Designing a minibinder against bacterial small ribosomal subunit protein uS17

The target is small ribosomal subunit protein uS17 from bacteria.

Target sequence: MSETTVERGTRKVRKGTVVSKSGDKSITVRVERRLLHPIYGKVVKTSKKFHAHDEANVAKVGDTVTIMETRPLSKTKRWRLVSVEEK

Starting binder sequence: SEDEKEDALEELADDIIVFIRLSPKYFIEEVLKFIKEGKESEEEFIRRIREKFINGINYYINKLRRILNQ

Modelled complex:
């Protein structure tokens, strides 16, 4: 049976690279993006680490993954693994 | 729309942090080029950099206005 719960609204989705795992079903994902420095016109790459839950324990370090924000009622702003990109 | 506005504000804040952290580096690079190339007087260099600063600050002010007026 497919999951019947439908998430509504603006759940954030991020794509990045797994940089570490911490034991039980927890991964750290680095999400990069490019910015333009508006004064000097330089292209800047920046990254931010997100901690996500991998319920199926399928992500490995180095994998490109998609994560989605869980319910915003959580004070920790939790993320969960949605998919692992096949290379 | 209120969730989208909040998301945009968070992203803008992250962008501004990066902008602030890198501004001294890029300013020093511009000063070094000014000295090395010797193509401008000091007054011309200062005028050009002031204009860049004004435009850069206006860029963030305008982005903020767009977010708040959604």
């Amino acid at each position: 049976m497919s999951e019947t719960t439908v998430e509504r609204g603006t759940r954030k989705v991020r794509k990045g690279t797994v940089v570490s795992k911490s034991g039980d079903k927890s991964i750290t994902v680095r999400v990069e993006r490019r910015l333009l420095h508006p004064i000097y016109g330089k292209v800047v790459k920046t990254s931010k680490k997100f901690h996500a839950h991998d319920e199926a324990n399928v992500a490995k370090v180095g994998d490109t993954v998609t994560i989605m924000e869980t319910r915003p009622l959580s004070k920790t702003k939790r993320w969960r693994l949605v998919s692992v990109e096949e290379k | 729309s209120e969730d989208e506005k909040e998301d945009a504000l968070e992203e803008l804040a992250d962008d501004i942090i990066v902008f602030i952290r890198l501004s001294p580096k890029y300013f020093i690079e511009e000063v070094l080029k000014f000295i090395k190339e010797g193509k401008e007087s000091e007054e011309e260099f200062i005028r050009r950099i002031r204009e860049k600063f004004i435009n850069g600050i206006n860029y963030y002010i305008n982005k903020l206005r767009r977010i708040l007026n959604q």

All structures and binding outcomes here are computational predictions, and none has been measured.

1. The substitution G56I, in helix 2 of the binder, is inferior by the score to the starting design, which remains the reference, meaning the best design so far. G56 only grazes target P38 and I39, and with isoleucine there the binder cannot be placed reliably. A branched side chain may crowd a spot where glycine leaves room.

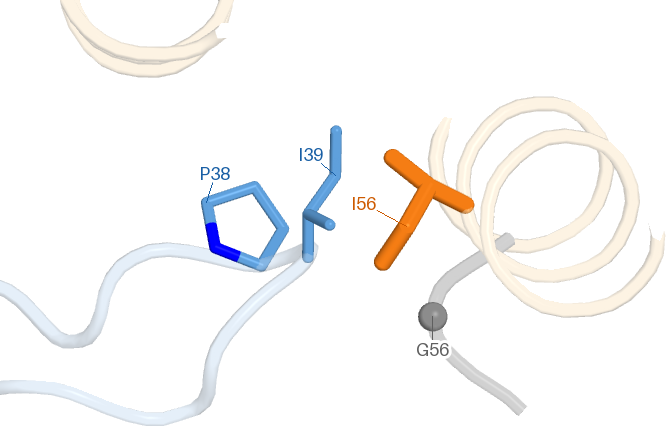
G56I is shown beside target P38 and I39, with the old residue in gray, the new one in orange and the target residues in blue. The close-ups each come from a single predicted structure, whose polar contacts are dashed; the text counts only contacts that most of the models share.

2. F27Q, in helix 1, gives a poorer predicted binder and is dropped. Binder F27 makes only glancing contact with target Y40, yet the glutamine variant has no dependable modelled position on the target. So faint a contact does not explain the loss.

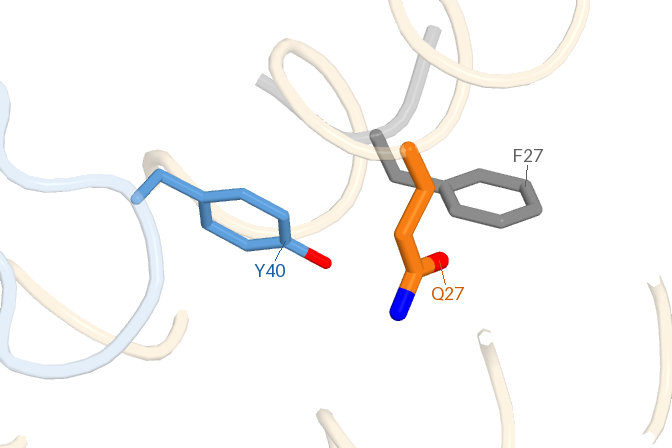
F27Q is shown with target Y40.

3. Y60H, in helix 2, is predicted to be damaging, and the reference stands. Binder Y60 rests against target P38, while the placement of the histidine variant is uncertain. Aromatic rings often stack well on proline, and the smaller, more polar histidine may make a weaker partner.

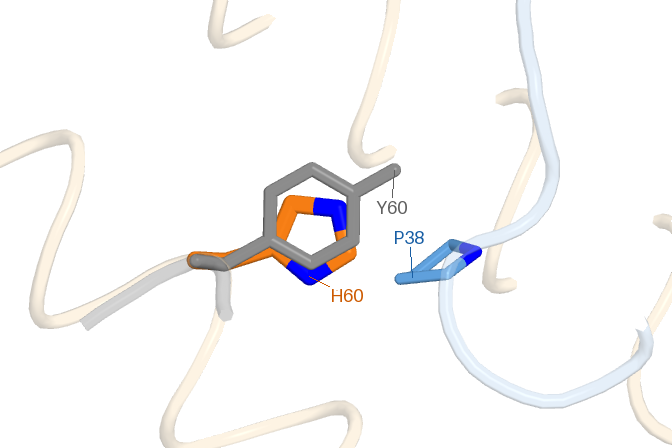
Y60H is shown next to target P38.

4. E4Q+E11Y+L22K+F53M is superior by the score and becomes the reference. In helix 1, binder E11 lies against target R33 and forms a salt bridge with it, whereas Y11 lies against both R14 and R33 and hydrogen bonds to R14. Tyrosine suits such a patch, offering arginines a flat ring and a polar hydroxyl. Binder position 4 has no lasting target contact before or after, K22 keeps the contact of L22 with target V44, and M53 in helix 2 keeps that of F53 with target I39. Elsewhere, binder D7 gives up its packing and salt bridge with target K12 for a salt bridge with R14, and binder V18 gains contact with target V44. The four substitutions arrive together, so this step credits none of them individually.

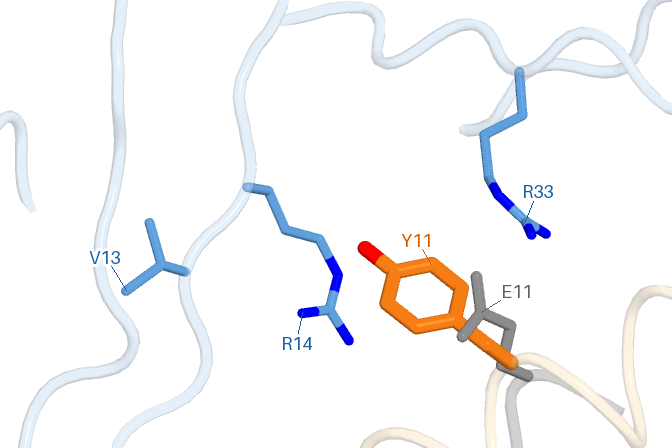
E11Y is shown among target V13, R14 and R33.

5. D3T, near the start of helix 1, is predicted to be advantageous and is carried forward. Binder D3 just brushes target G9 and T10, while T3 settles against T10 and hydrogen bonds to its backbone. Threonine has both a methyl group and a hydroxyl, which probably lets it fit this target loop more closely than charged aspartate does.

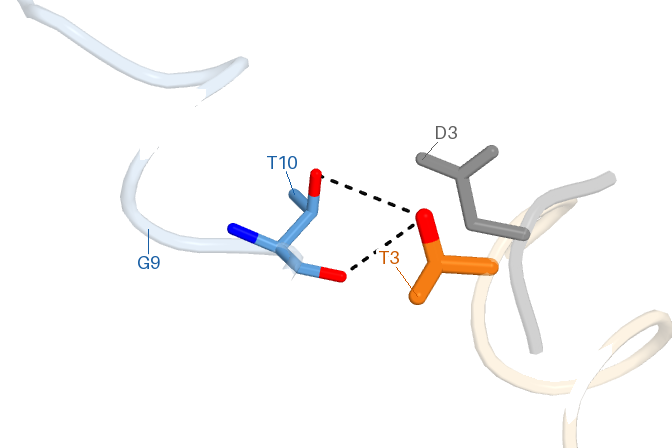
D3T is shown alongside target G9 and T10.

6. F27N is predicted to be tolerated, scoring about level with the reference, and is not adopted. A hydrogen bond from binder N27 to target Y40 replaces the marginal touch of the phenylalanine. Binder K52 and M53 also gain contact with Y40, and binder E29 forms a salt bridge with target K42. Against this, binder F19 and M53 lose contact with target I39, and F19 loses its backbone hydrogen bond to target H37. The gains and losses plausibly cancel.

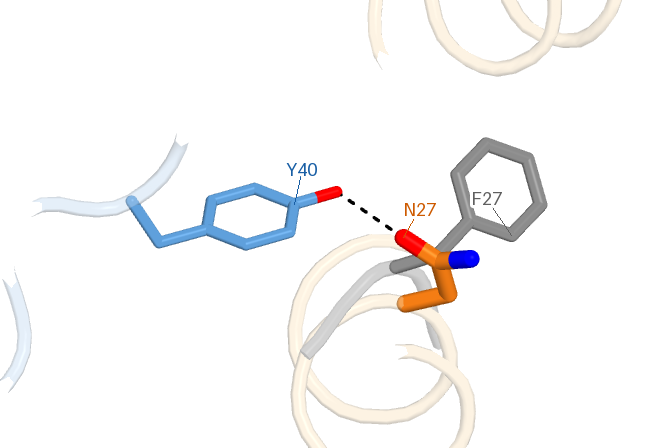
F27N is shown with target Y40.

7. With Y26F, in helix 1, the design is about equal by the score, so tyrosine stays. Either ring sits among target H37, Y40, K42 and V44, and the variant adds a salt bridge between binder E29 and target K42. The ring appears to do the work here, with little help from the hydroxyl.

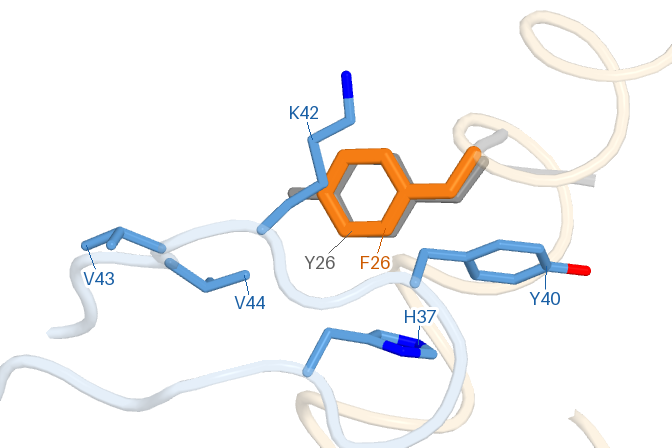
Y26F is shown amid target H37, Y40, K42, V43 and V44.

8. M53Y makes a poorer predicted binder and is set aside. Binder M53 leans on target I39; Y53 keeps that contact and adds both packing and a hydrogen bond with target Y40. The added contacts do not account for the decline, though a rigid ring may fit less easily than flexible methionine.

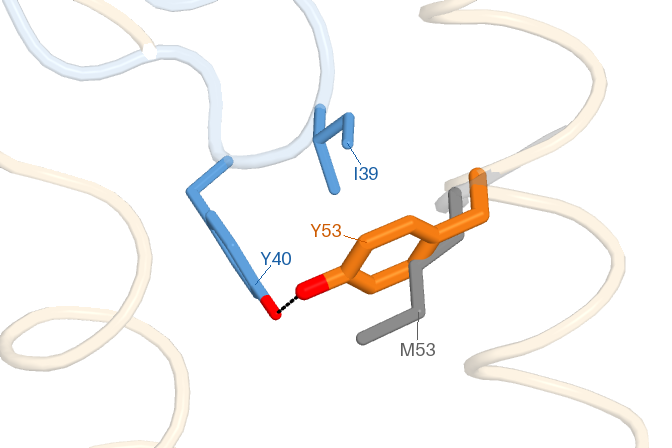
M53Y is shown with target I39 and Y40.

9. F27Y is far inferior by the score, and the reference is unchanged. Binder F27 scarcely reaches target Y40, and adding a hydroxyl leaves no reliable model of the complex. Since asparagine is tolerated here while glutamine and tyrosine are not, polarity alone cannot be the cause, and the contacts leave the question open.

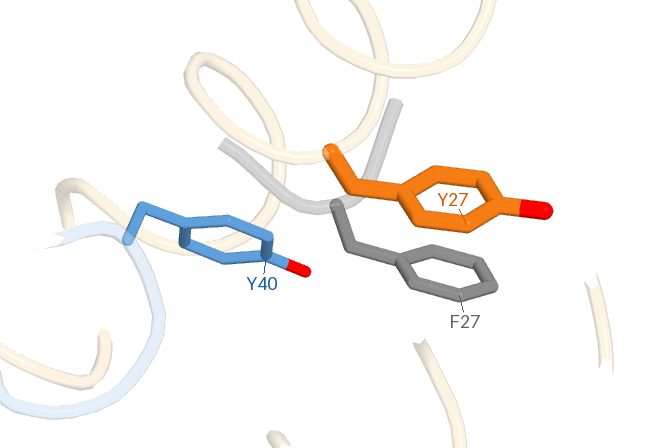
F27Y is shown beside target Y40.

10. E29D, in helix 1, is neutral by the score and is not kept. Binder E29 has only a fleeting contact with target K42, and the shorter aspartate has no persistent contact at all. This position seems to lie at the rim of the interface, with little to lose.

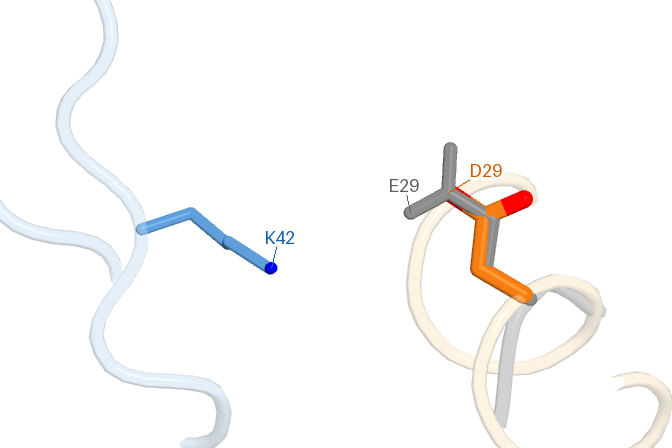
E29D is shown near target K42.

11. G56W is predicted to be damaging, so glycine is retained. Binder W56 presses on target P38 and I39, which G56 hardly meets. Binder F19 gains target L35 and L36 but loses I39, while binder V18 loses target L35 and binder Y59 loses target P38. Together with step 1, this suggests that bulk at position 56 disturbs the way neighbouring residues seat on the target.

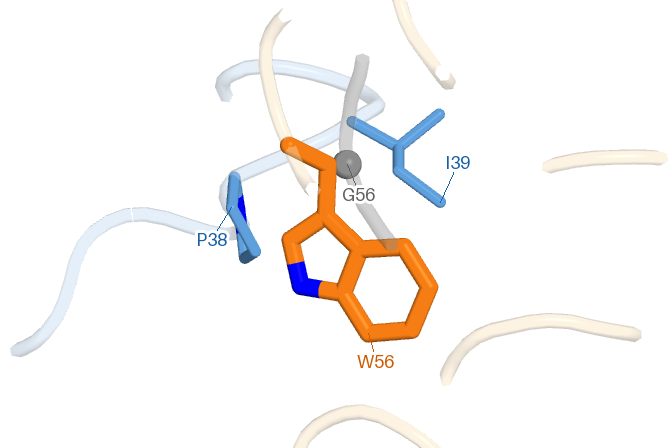
G56W is shown with target P38 and I39.

12. D7E, in helix 1, yields a poorer predicted binder and is discarded. Both acids lie against target K12 and form a salt bridge with target R14, but in the variant binder Y11 no longer packs against R14. The extra methylene may shift the arginine away from the ring, so that preserving a charge still costs a neighbour its contact.

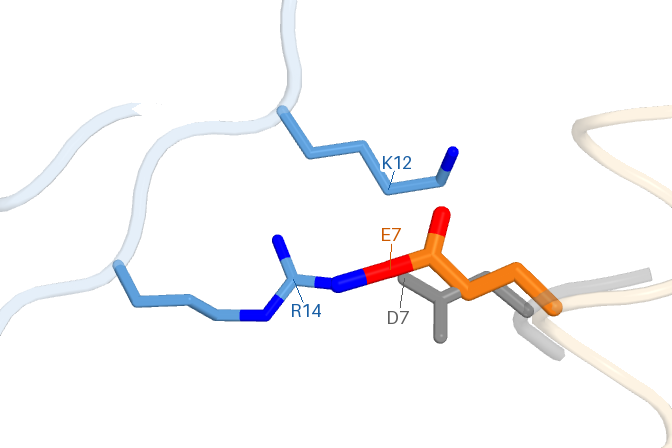
D7E is shown with target K12 and R14, the old binder laid onto the new pose.

13. D14W, in helix 1, is far superior by the score and becomes the reference. Binder D14 offers just a salt bridge to target K48. W14 spreads across target V31, R33, T46, S47 and K48 and hydrogen bonds to T46. Further along the helix, binder T3 gains contact with target R11, and binder E10 with target K12. The broad indole can cover valine, threonine and the aliphatic stems of arginine and lysine on these strands, and that burial probably outweighs the lost ion pair.

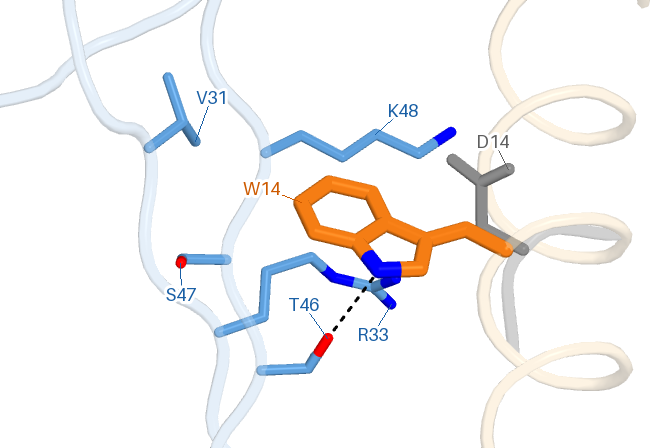
D14W is shown among target V31, R33, T46, S47 and K48.

14. Y26F, now made alongside W14, is again predicted to be tolerated and again not adopted. The ring keeps its contacts with target H37, Y40, K42 and V44, and binder E29 once more pairs with target K42. Agreement in two backgrounds strengthens the inference that the hydroxyl is dispensable.

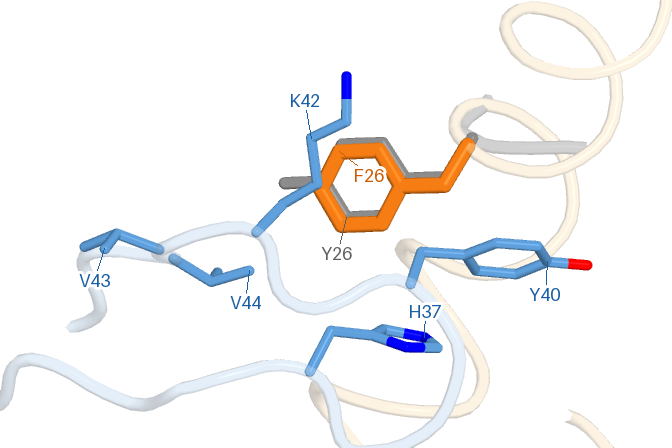
Y26F is shown with target H37, Y40, K42, V43 and V44.

15. M53Y, made on the present reference, is predicted to be severely damaging and is rejected. As in step 8, tyrosine keeps the methionine's contact with target I39 and also packs against and hydrogen bonds to target Y40. These contacts explain neither the loss nor its greater size here.

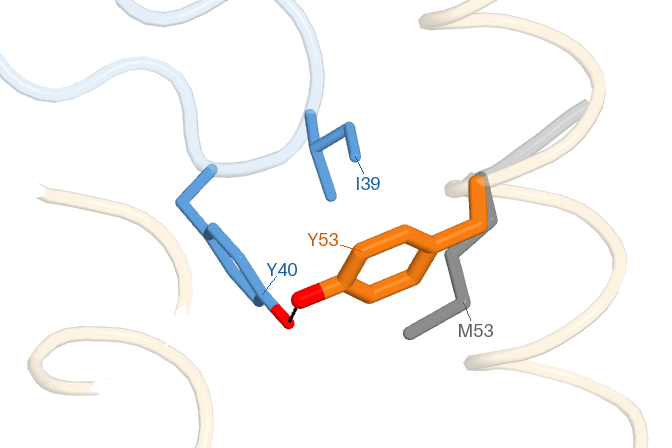
M53Y is shown next to target I39 and Y40.

16. M53F, which restores the starting residue, is inferior by the score, so methionine stays. Both side chains rest on target I39. This isolates one substitution from step 4 and shows that methionine is favored, at least in the present background. Phenylalanine and tyrosine both fall short, which suggests that a flexible chain adapts to the branched isoleucine better than a flat ring does.

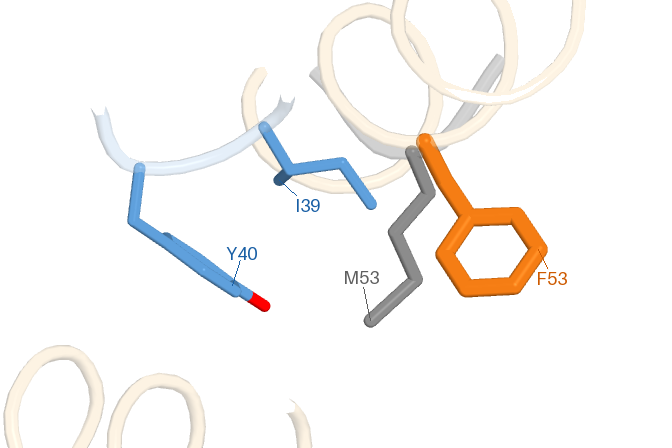
M53F is shown with target I39 and Y40.

17. L32I, in helix 1, leaves predicted binding essentially unchanged and is not carried forward. Neither side chain makes a sustained contact with the target, consistent with a mild exchange away from the interface.

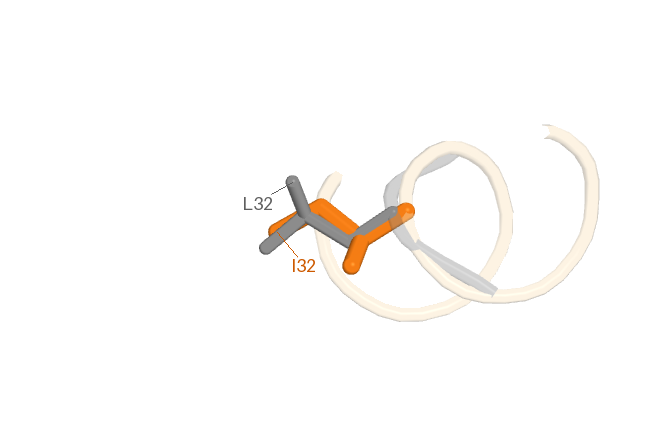
L32I is shown with no target residue close enough to be drawn.

The best design overall is the reference from step 13. It carries D3T+E4Q+E11Y+D14W+L22K+F53M and is a far better predicted binder than the starting design, with a confidently modelled interface.

Final binder sequence: SETQKEDALEYLAWDIIVFIRKSPKYFIEEVLKFIKEGKESEEEFIRRIREKMINGINYYINKLRRILNQ

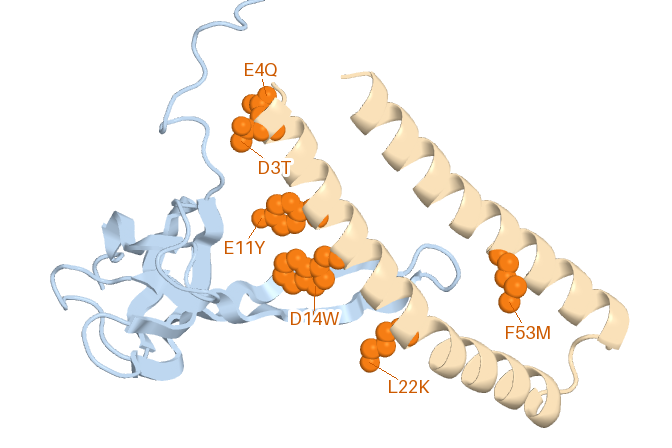
The whole final complex is shown with the target in pale blue, the binder in pale orange and the side chains that differ from the start as orange spheres.

Against this target, the predictions favor a long helix that combines broad packing with acidic side chains. The clearest preference is for tryptophan at binder position 14, covering the target strands around V31, R33, T46 and K48. Threonine is favored over aspartate at binder position 3, against the target loop at T10 and R11. Binder E6, D7, E10 and D15 pair with the basic patch of target K12, R14 and R33, with aspartate preferred to glutamate at position 7. Binder Y11 lies against both arginines, although its contribution is never isolated.

Further along, binder V18, F19, K22, S23, Y26 and E30 meet the target stretch from L35 to T46, and position 26 accepts either tyrosine or phenylalanine. Positions 18, 19, 23 and 30 are never varied, so their preferences are unknown. In helix 2, the predictions favor flexible M53 against target I39, glycine at 56, and tyrosine over histidine at 60 against target P38.

The predictions disfavor bulky side chains at binder position 56, aromatic rings at 53, and glutamine or tyrosine at 27. They also argue against judging a substitution by its own contacts alone, since added contacts at 53 and 56 accompany poorer predicted binding.